# A nanobody against a bacterial Rieske domain

A histidine sits beside a leucine on a loop of the target, a bacterial Rieske domain-containing protein, with two tryptophans and several acidic residues nearby. The binder is a 117-residue nanobody. All structures and binding effects described here come from computation, not laboratory measurement.

Target sequence: MFRRLFDRNKTEGPAILGTEPQATVGLRVTYVQCANVRDLHPGEIKPVRVRGGHELALAVINGRVHAFEAYCPHQAWPLKWSEAENGADGTPNLICGLHGWRFCLDTGVTIDPPSMGDLAVYPTRVTDGVVYVGLPGVM

Starting nanobody: QVQLQESGGGLVQAGGSLRLSCKASGITFSIYAITWYRQAPGKERELVALITIRGKINTVDSVKGRFTISRDNVQNTVYLEMNNLKPEDTAVYYCNAALRGTTDDYWGQGTQVTVSS

Here is the predicted structure of the unmutated complex.
Amino acid sequence: MFRRLFDRNKTEGPAILGTEPQATVGLRVTYVQCANVRDLHPGEIKPVRVRGGHELALAVINGRVHAFEAYCPHQAWPLKWSEAENGADGTPNLICGLHGWRFCLDTGVTIDPPSMGDLAVYPTRVTDGVVYVGLPGVM
Amino acid sequence: QVQLQESGGGLVQAGGSLRLSCKASGITFSIYAITWYRQAPGKERELVALITIRGKINTVDSVKGRFTISRDNVQNTVYLEMNNLKPEDTAVYYCNAALRGTTDDYWGQGTQVTVSS
Repeated sequence: MFRRLFDRNKTEGPAILGTEPQATVGLRVTYVQCANVRDLHPGEIKPVRVRGGHELALAVINGRVHAFEAYCPHQAWPLKWSEAENGADGTPNLICGLHGWRFCLDTGVTIDPPSMGDLAVYPTRVTDGVVYVGLPGVM
Repeated sequence: QVQLQESGGGLVQAGGSLRLSCKASGITFSIYAITWYRQAPGKERELVALITIRGKINTVDSVKGRFTISRDNVQNTVYLEMNNLKPEDTAVYYCNAALRGTTDDYWGQGTQVTVSS
């Protein structure tokens, strides 16, 4: 039995898992390392940089890592100062701190106010305390 | 007509303190997101501190523990308390007000802060 050797992570706190947003179903992605779980704090939105200088943001909602663009699609305001929470229907939401636009992090769609501008969202995976974000394959 | 007026800037020695004010007319600050930005010569404008549209207070890491943003809804005024000032804090400081569900931001004219070594 390997309990002691393999239980170290389980005794330190709840597991943090990745997400597969509805918006990303059927997309071909390449997973790249972007953060360590130990650097993700409840109630914070953490900016991260991936290849080519592309900035994304991470938030943990109900033990799952959500990845999205670092800047609001409407005025490019930095989303690190925003709030990530469950919406009234239990879906993961992001509320931009500047104008209060609400986005669904599963679909990227602007919920409130309804609009045509959407937030890009990305799938994540967590392996051995490392967060990977799935980026679209290049042509 | 909406106007934002910053005041309280000036020349101060390193380690000193200043309190900036942003007083609004034509709007009620309590329903706005309020942001302090600064811009040094030859640099891009950068965010310093804010009160979000939902009332959450944040400061950037470079000023955390030294700068404090607050709002006085009776006076319709937002403050930036700046302590332990450093020469790299030298900039023009701007107040911005943003309202939920609009793209109409309001900007003040700015107030100069100069920190001598």

Numbering runs sequentially along each chain, without an antibody numbering scheme. At the outset, the nanobody's CDR1 meets the target's L98, CDR2 and the framework cover its W77 and W81, CDR2 also reaches its G97, E83 and E85, and CDR3 lies along its Q75, H99 and D112. Edits always name binder residues, and each mutant is built on and compared with the best design so far.

## T35→V

Predicted binding after T35→V is better than that of the starting design. This CDR1 position only grazes the target's L98, before and after. Valine replaces a hydroxyl with a methyl, which plausibly suits a leucine neighbor. Elsewhere, the binder's R54 gains contact with target I95 and its R100 with target H99, while its T103 loses a backbone hydrogen bond to target Q75. The edit is kept.

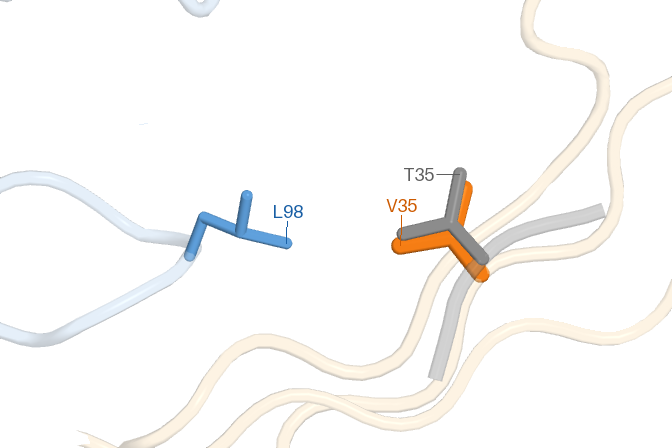
T35→V beside target L98, with the old side chain gray, the new one orange and target residues blue. Throughout, dashed lines are the polar contacts of just the one model drawn; the text goes by what most predictions agree on, which may be fewer bonds.

## R100→K + G101→N

With R100→K + G101→N introduced, computed affinity rises. In CDR3, lysine preserves the salt bridge to the target's D112 but gives up arginine's packing on its H99. G101 had no steady contact at this stage, whereas asparagine pairs backbones with H99, hydrogen-bonds to D112 and rests on target P113. The binder's T103 also regains its bond to Q75. This richer network may explain the gain, though neither edit is tested alone. Both are carried forward.

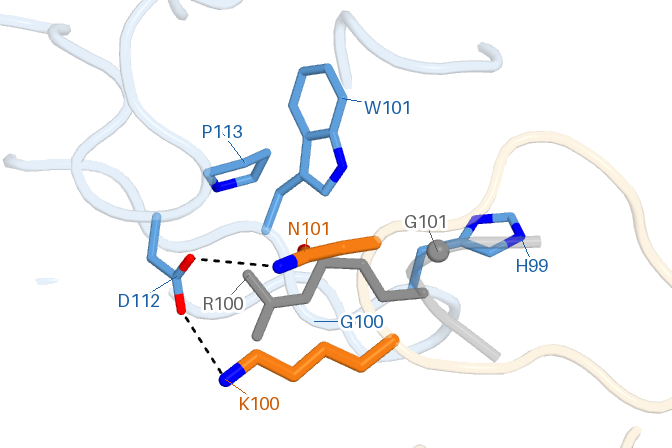
R100→K + G101→N with target H99, G100, W101, D112 and P113.

## Y32→F + A33→S

Should Y32→F + A33→S be made, recognition of the target is expected to deteriorate. In CDR1, neither aromatic residue at 32 makes a steady contact. Serine retains alanine's packing on target L98 and adds a hydrogen bond to its backbone. That bond may not repay the cost of removing water from a hydroxyl beside a leucine. The pair is dropped.

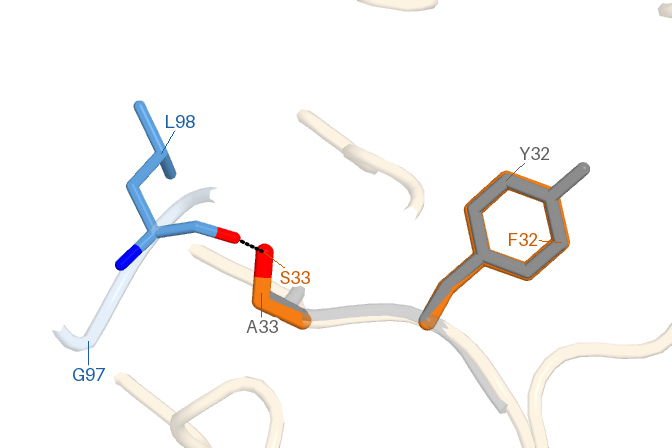
Y32→F + A33→S near target G97 and L98.

## T59→D + A98→S

Once T59→D + A98→S is introduced, the modelled interaction weakens. Position 59 in CDR2 merely brushes the target's W81 with either residue. In CDR3, alanine lay against both L98 and H99 of the target, and serine keeps only L98. Either the lost packing or the added polarity could be responsible, and neither edit is retained.

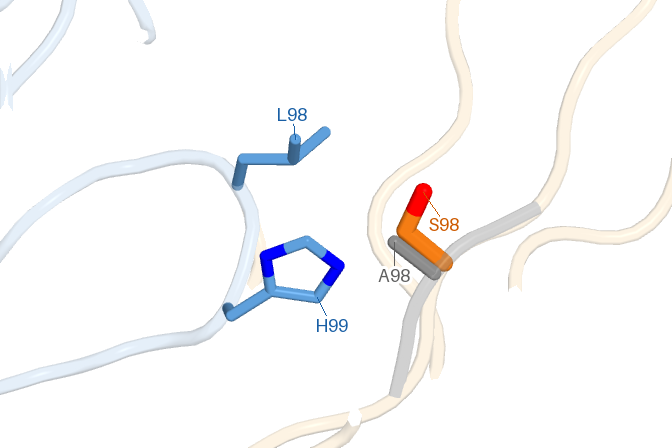
A98→S beside target L98 and H99.

## Y32→F + N58→S

The Y32→F + N58→S mutant shows essentially unchanged predicted binding. Position 32 still lacks a steady partner, and the shorter serine in CDR2 lies against the target's W81 as asparagine did. Both edits appear tolerated, but the best design so far stays in place.

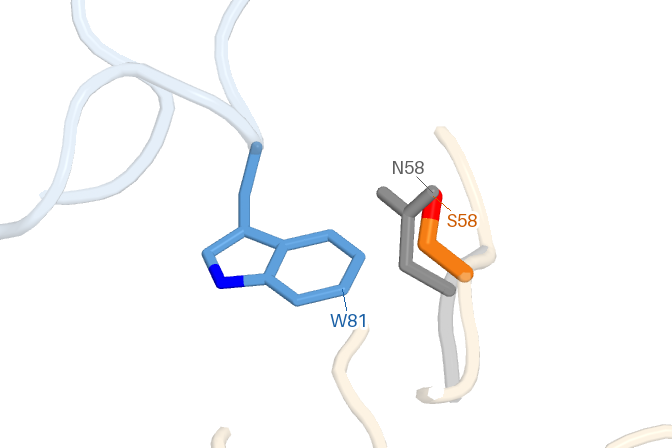
N58→S against target W81.

## T102→Y + D105→T

Computed binding after T102→Y + D105→T is worse than that of the best design so far. The backbone hydrogen bond from CDR3 position 102 moves from the target's H74 to its H99. Threonine at 105 exchanges aspartate's hydrogen bond to H99 for packing on target L98, and the binder's N101 loses its bond to target D112. The loop's polar contacts seem to depend on one another. The pair is discarded.

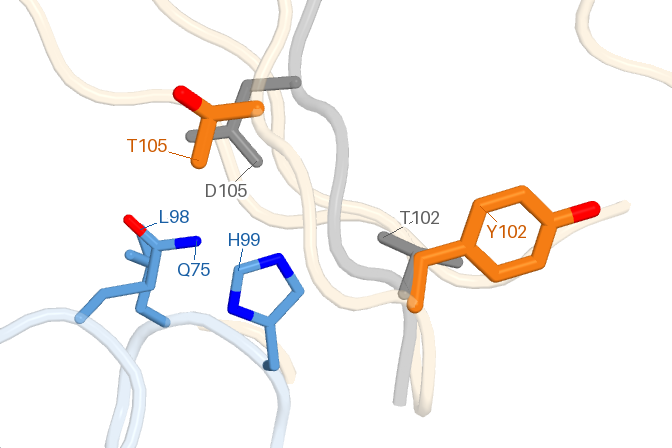
T102→Y + D105→T with target Q75, L98 and H99.

## F29→S

With F29→S introduced, predicted affinity falls steeply. Neither residue at this CDR1 position touches the target steadily, yet the interface rearranges. The binder's Y32 settles on target G97, L98 and H99, while its A33, L50 and T52 lose their respective contacts with L98, W81 and G97. Phenylalanine probably supports the loop from within, so it stays.

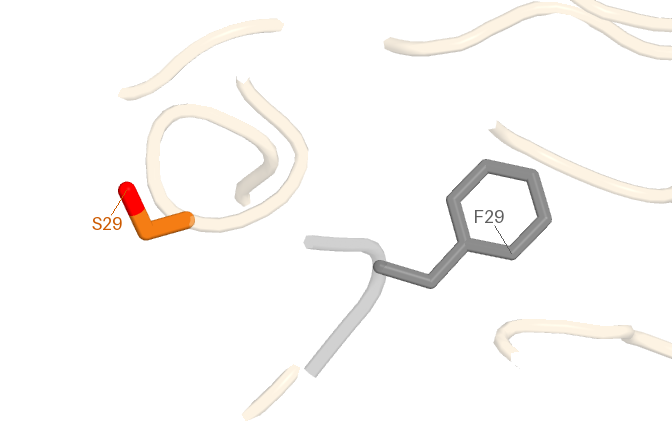
F29→S, with the old binder laid onto the new pose and no target residue close enough to draw.

## L50→N

Should L50→N be made, modelled recognition continues about unaltered. Leucine in CDR2 spans the target's W77 and W81, while asparagine reaches only W77. The binder's V35 and L47 pick up contacts with target W77 and P78 respectively, perhaps compensating, although its R54 leaves target I95. The edit is not adopted.

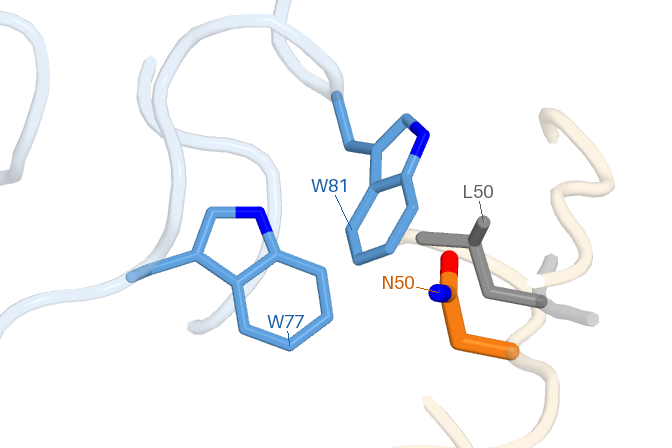
L50→N beside target W77 and W81.

## N58→S + N96→L

Once N58→S + N96→L is introduced, the predicted interaction strengthens. Serine maintains the contact with target W81, and position 96 in CDR3 only skims target L98 with either side chain. The contacts alone do not explain the gain. As with T35→V, a nonpolar neighbor may suit L98, but N96→L is never isolated. Both edits are kept.

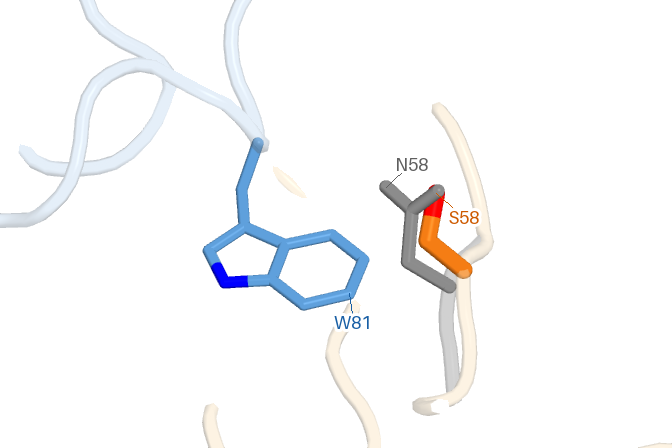
N58→S next to target W81.

## Y32→F + L50→N

The Y32→F + L50→N mutant shows reduced binding in the model. Position 32 again has no steady contact. Asparagine at 50 holds target W77 but loses W81, and the binder's V35 and L47 again reach W77 and P78. These shifts resemble those of the earlier, neutral L50→N, so the changed background may matter. The pair is set aside.

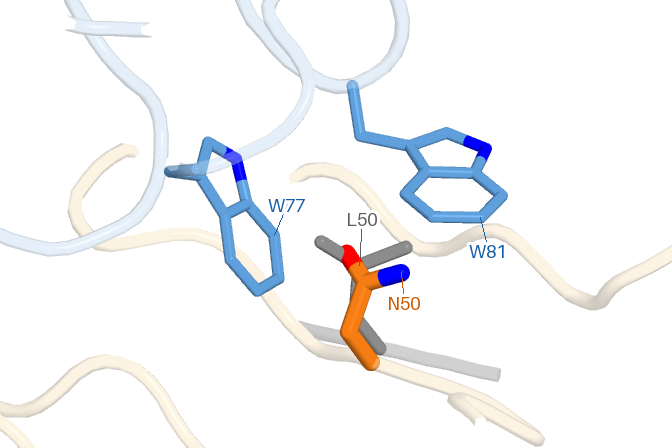
L50→N with target W77 and W81.

## K56→E + T102→L

Predicted binding after K56→E + T102→L is far worse than that of the best design so far. In CDR2, lysine lay against the target's E83, and glutamate now brings a like charge close to it. Leucine at 102 loses the backbone bond to target H74, and the binder's N101 no longer bonds to target D112. Repulsion and a disturbed CDR3 could both contribute. Neither edit is kept.

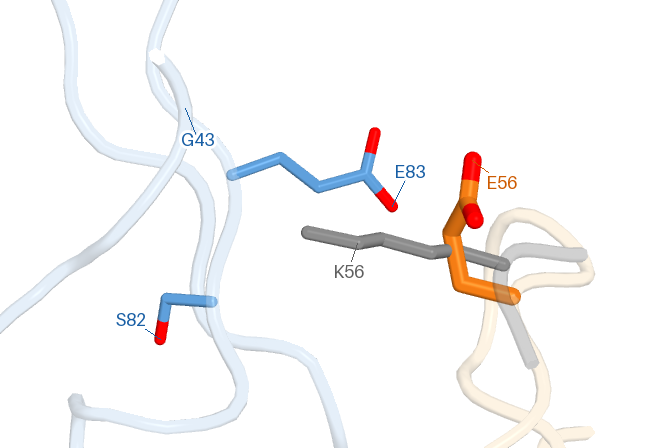
K56→E near target G43, S82 and E83.

## A33→S + L50→N

With A33→S + L50→N introduced, computed affinity falls. Serine still touches target L98 and now bonds to the backbone of target G97, while asparagine contacts both target tryptophans. The binder's I53 loses its backbone bond and packing with G97, and its R54 leaves target I95. New contacts from binder V35, L47 and T52 to target W77, P78 and E83 apparently fail to compensate. The pair is dropped.

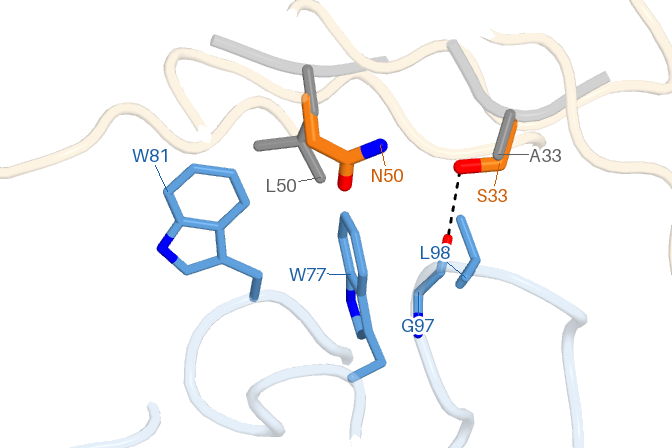
A33→S + L50→N with target W77, W81, G97 and L98.

## L50→N

Should L50→N be made alone on the design now carrying S58 and L96, recognition is predicted to deteriorate. Asparagine touches both target tryptophans and the binder's V35 reaches W77, but its T103 loses the bond to target Q75. An amide may be a poorer partner for indole rings than leucine is, although the earlier neutral result shows that any cost depends on context. Leucine stays.

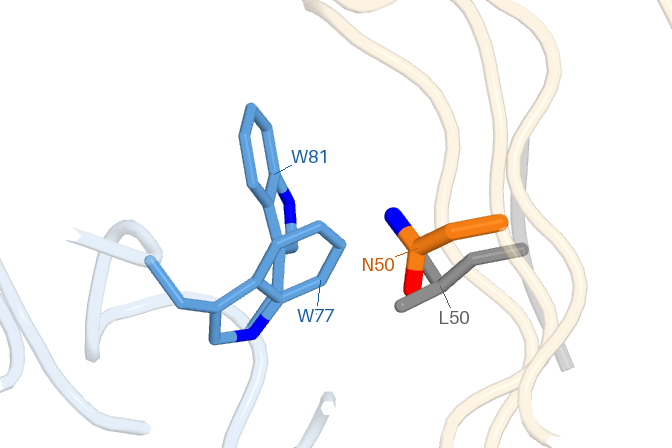
L50→N against target W77 and W81.

## D105→E

Once D105→E is introduced, the modelled interaction weakens sharply. Glutamate keeps the charge but only packs against the target's H99, where aspartate formed a hydrogen bond. The bond from binder T103 to target Q75 also disappears. One extra methylene seems enough to misplace the carboxylate, and aspartate is retained.

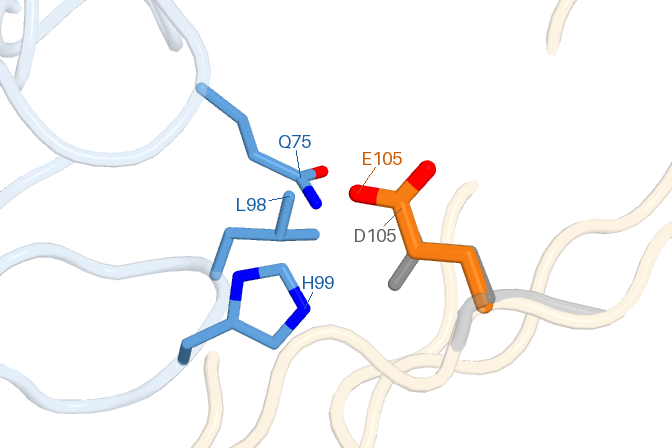
D105→E with target Q75, L98 and H99.

## I53→L + R54→I

The I53→L + R54→I mutant shows greatly reduced predicted binding. In CDR2, leucine at 53 touches target H99 but loses the backbone bond and packing with target G97. Isoleucine at 54 still touches target E83 but forfeits arginine's salt bridges to E83 and E85 and its contact with I95. Removing a like charge near the target's R102 appears insufficient recompense. Both edits are discarded.

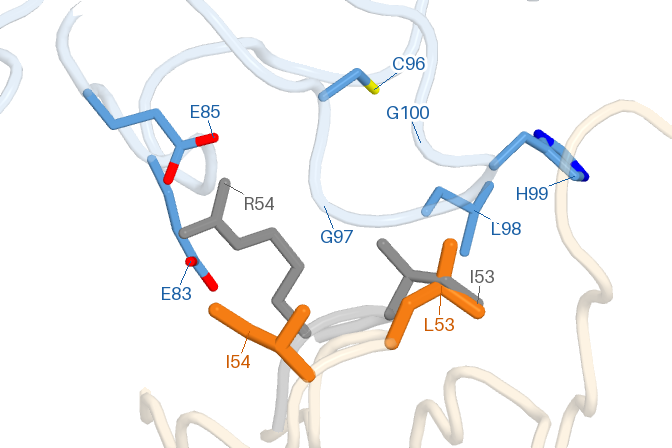
I53→L + R54→I with target E83, E85 and C96 through G100.

## L50→Y + R54→G

Computed binding after L50→Y + R54→G is far worse than that of the best design so far. Tyrosine covers both target tryptophans, and the binder's V35 gains contact with W77, but glycine loses all of arginine's contacts. Both mutants lacking R54 fare very poorly, which points to its salt bridges, though each carries a second edit. The pair is dropped.

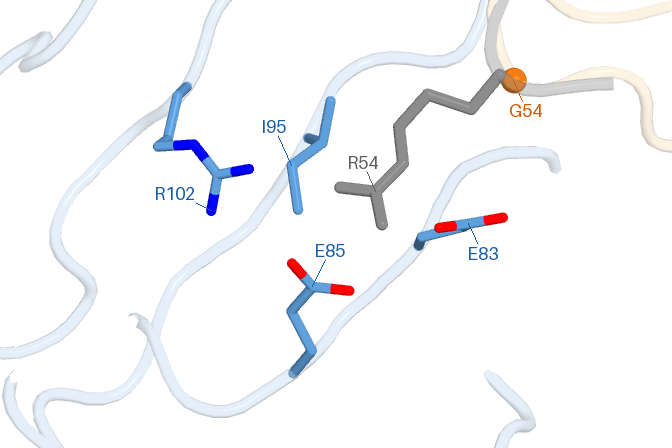
R54→G near target E83, E85, I95 and R102.

## The final design

The best design overall carries T35→V + N58→S + N96→L + R100→K + G101→N. It is predicted to bind far better than the starting nanobody, with moderate confidence in the modelled interface.

Final sequence: QVQLQESGGGLVQAGGSLRLSCKASGITFSIYAIVWYRQAPGKERELVALITIRGKISTVDSVKGRFTISRDNVQNTVYLEMNNLKPEDTAVYYCLAALKNTTDDYWGQGTQVTVSS

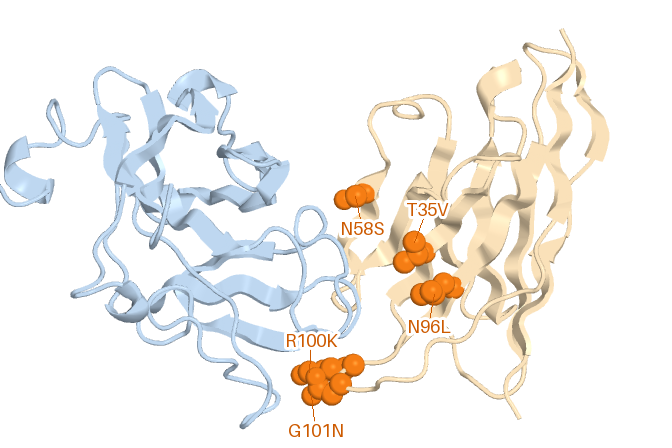
The final complex, with the target pale blue, the binder pale orange and side chains that differ from the start as orange spheres.

## What this target wants

Around the target's L98, the predictions favor nonpolar binder residues: alanine at 33 and 98, valine at 35 and probably leucine at 96. Its W77 and W81 are served by the binder's L50, supported by Y37, L47, S58 and V60.

The target's acidic residues appear to want positive partners: binder R54 for E83 and E85, K56 beside E83, and K100 for D112. Its loops call for precisely placed hydrogen bonds, from binder I53 to G97, N101 to H99 and D112, T102 to H74, T103 to Q75, and the short D105 to H99.

The predictions argue against lengthening D105 or shrinking F29, even though F29 makes no steady target contact. With less certainty, because these edits came in pairs, they also disfavor serine at 33 or 98, an acid at 56, bulky residues at 102 and the loss of R54.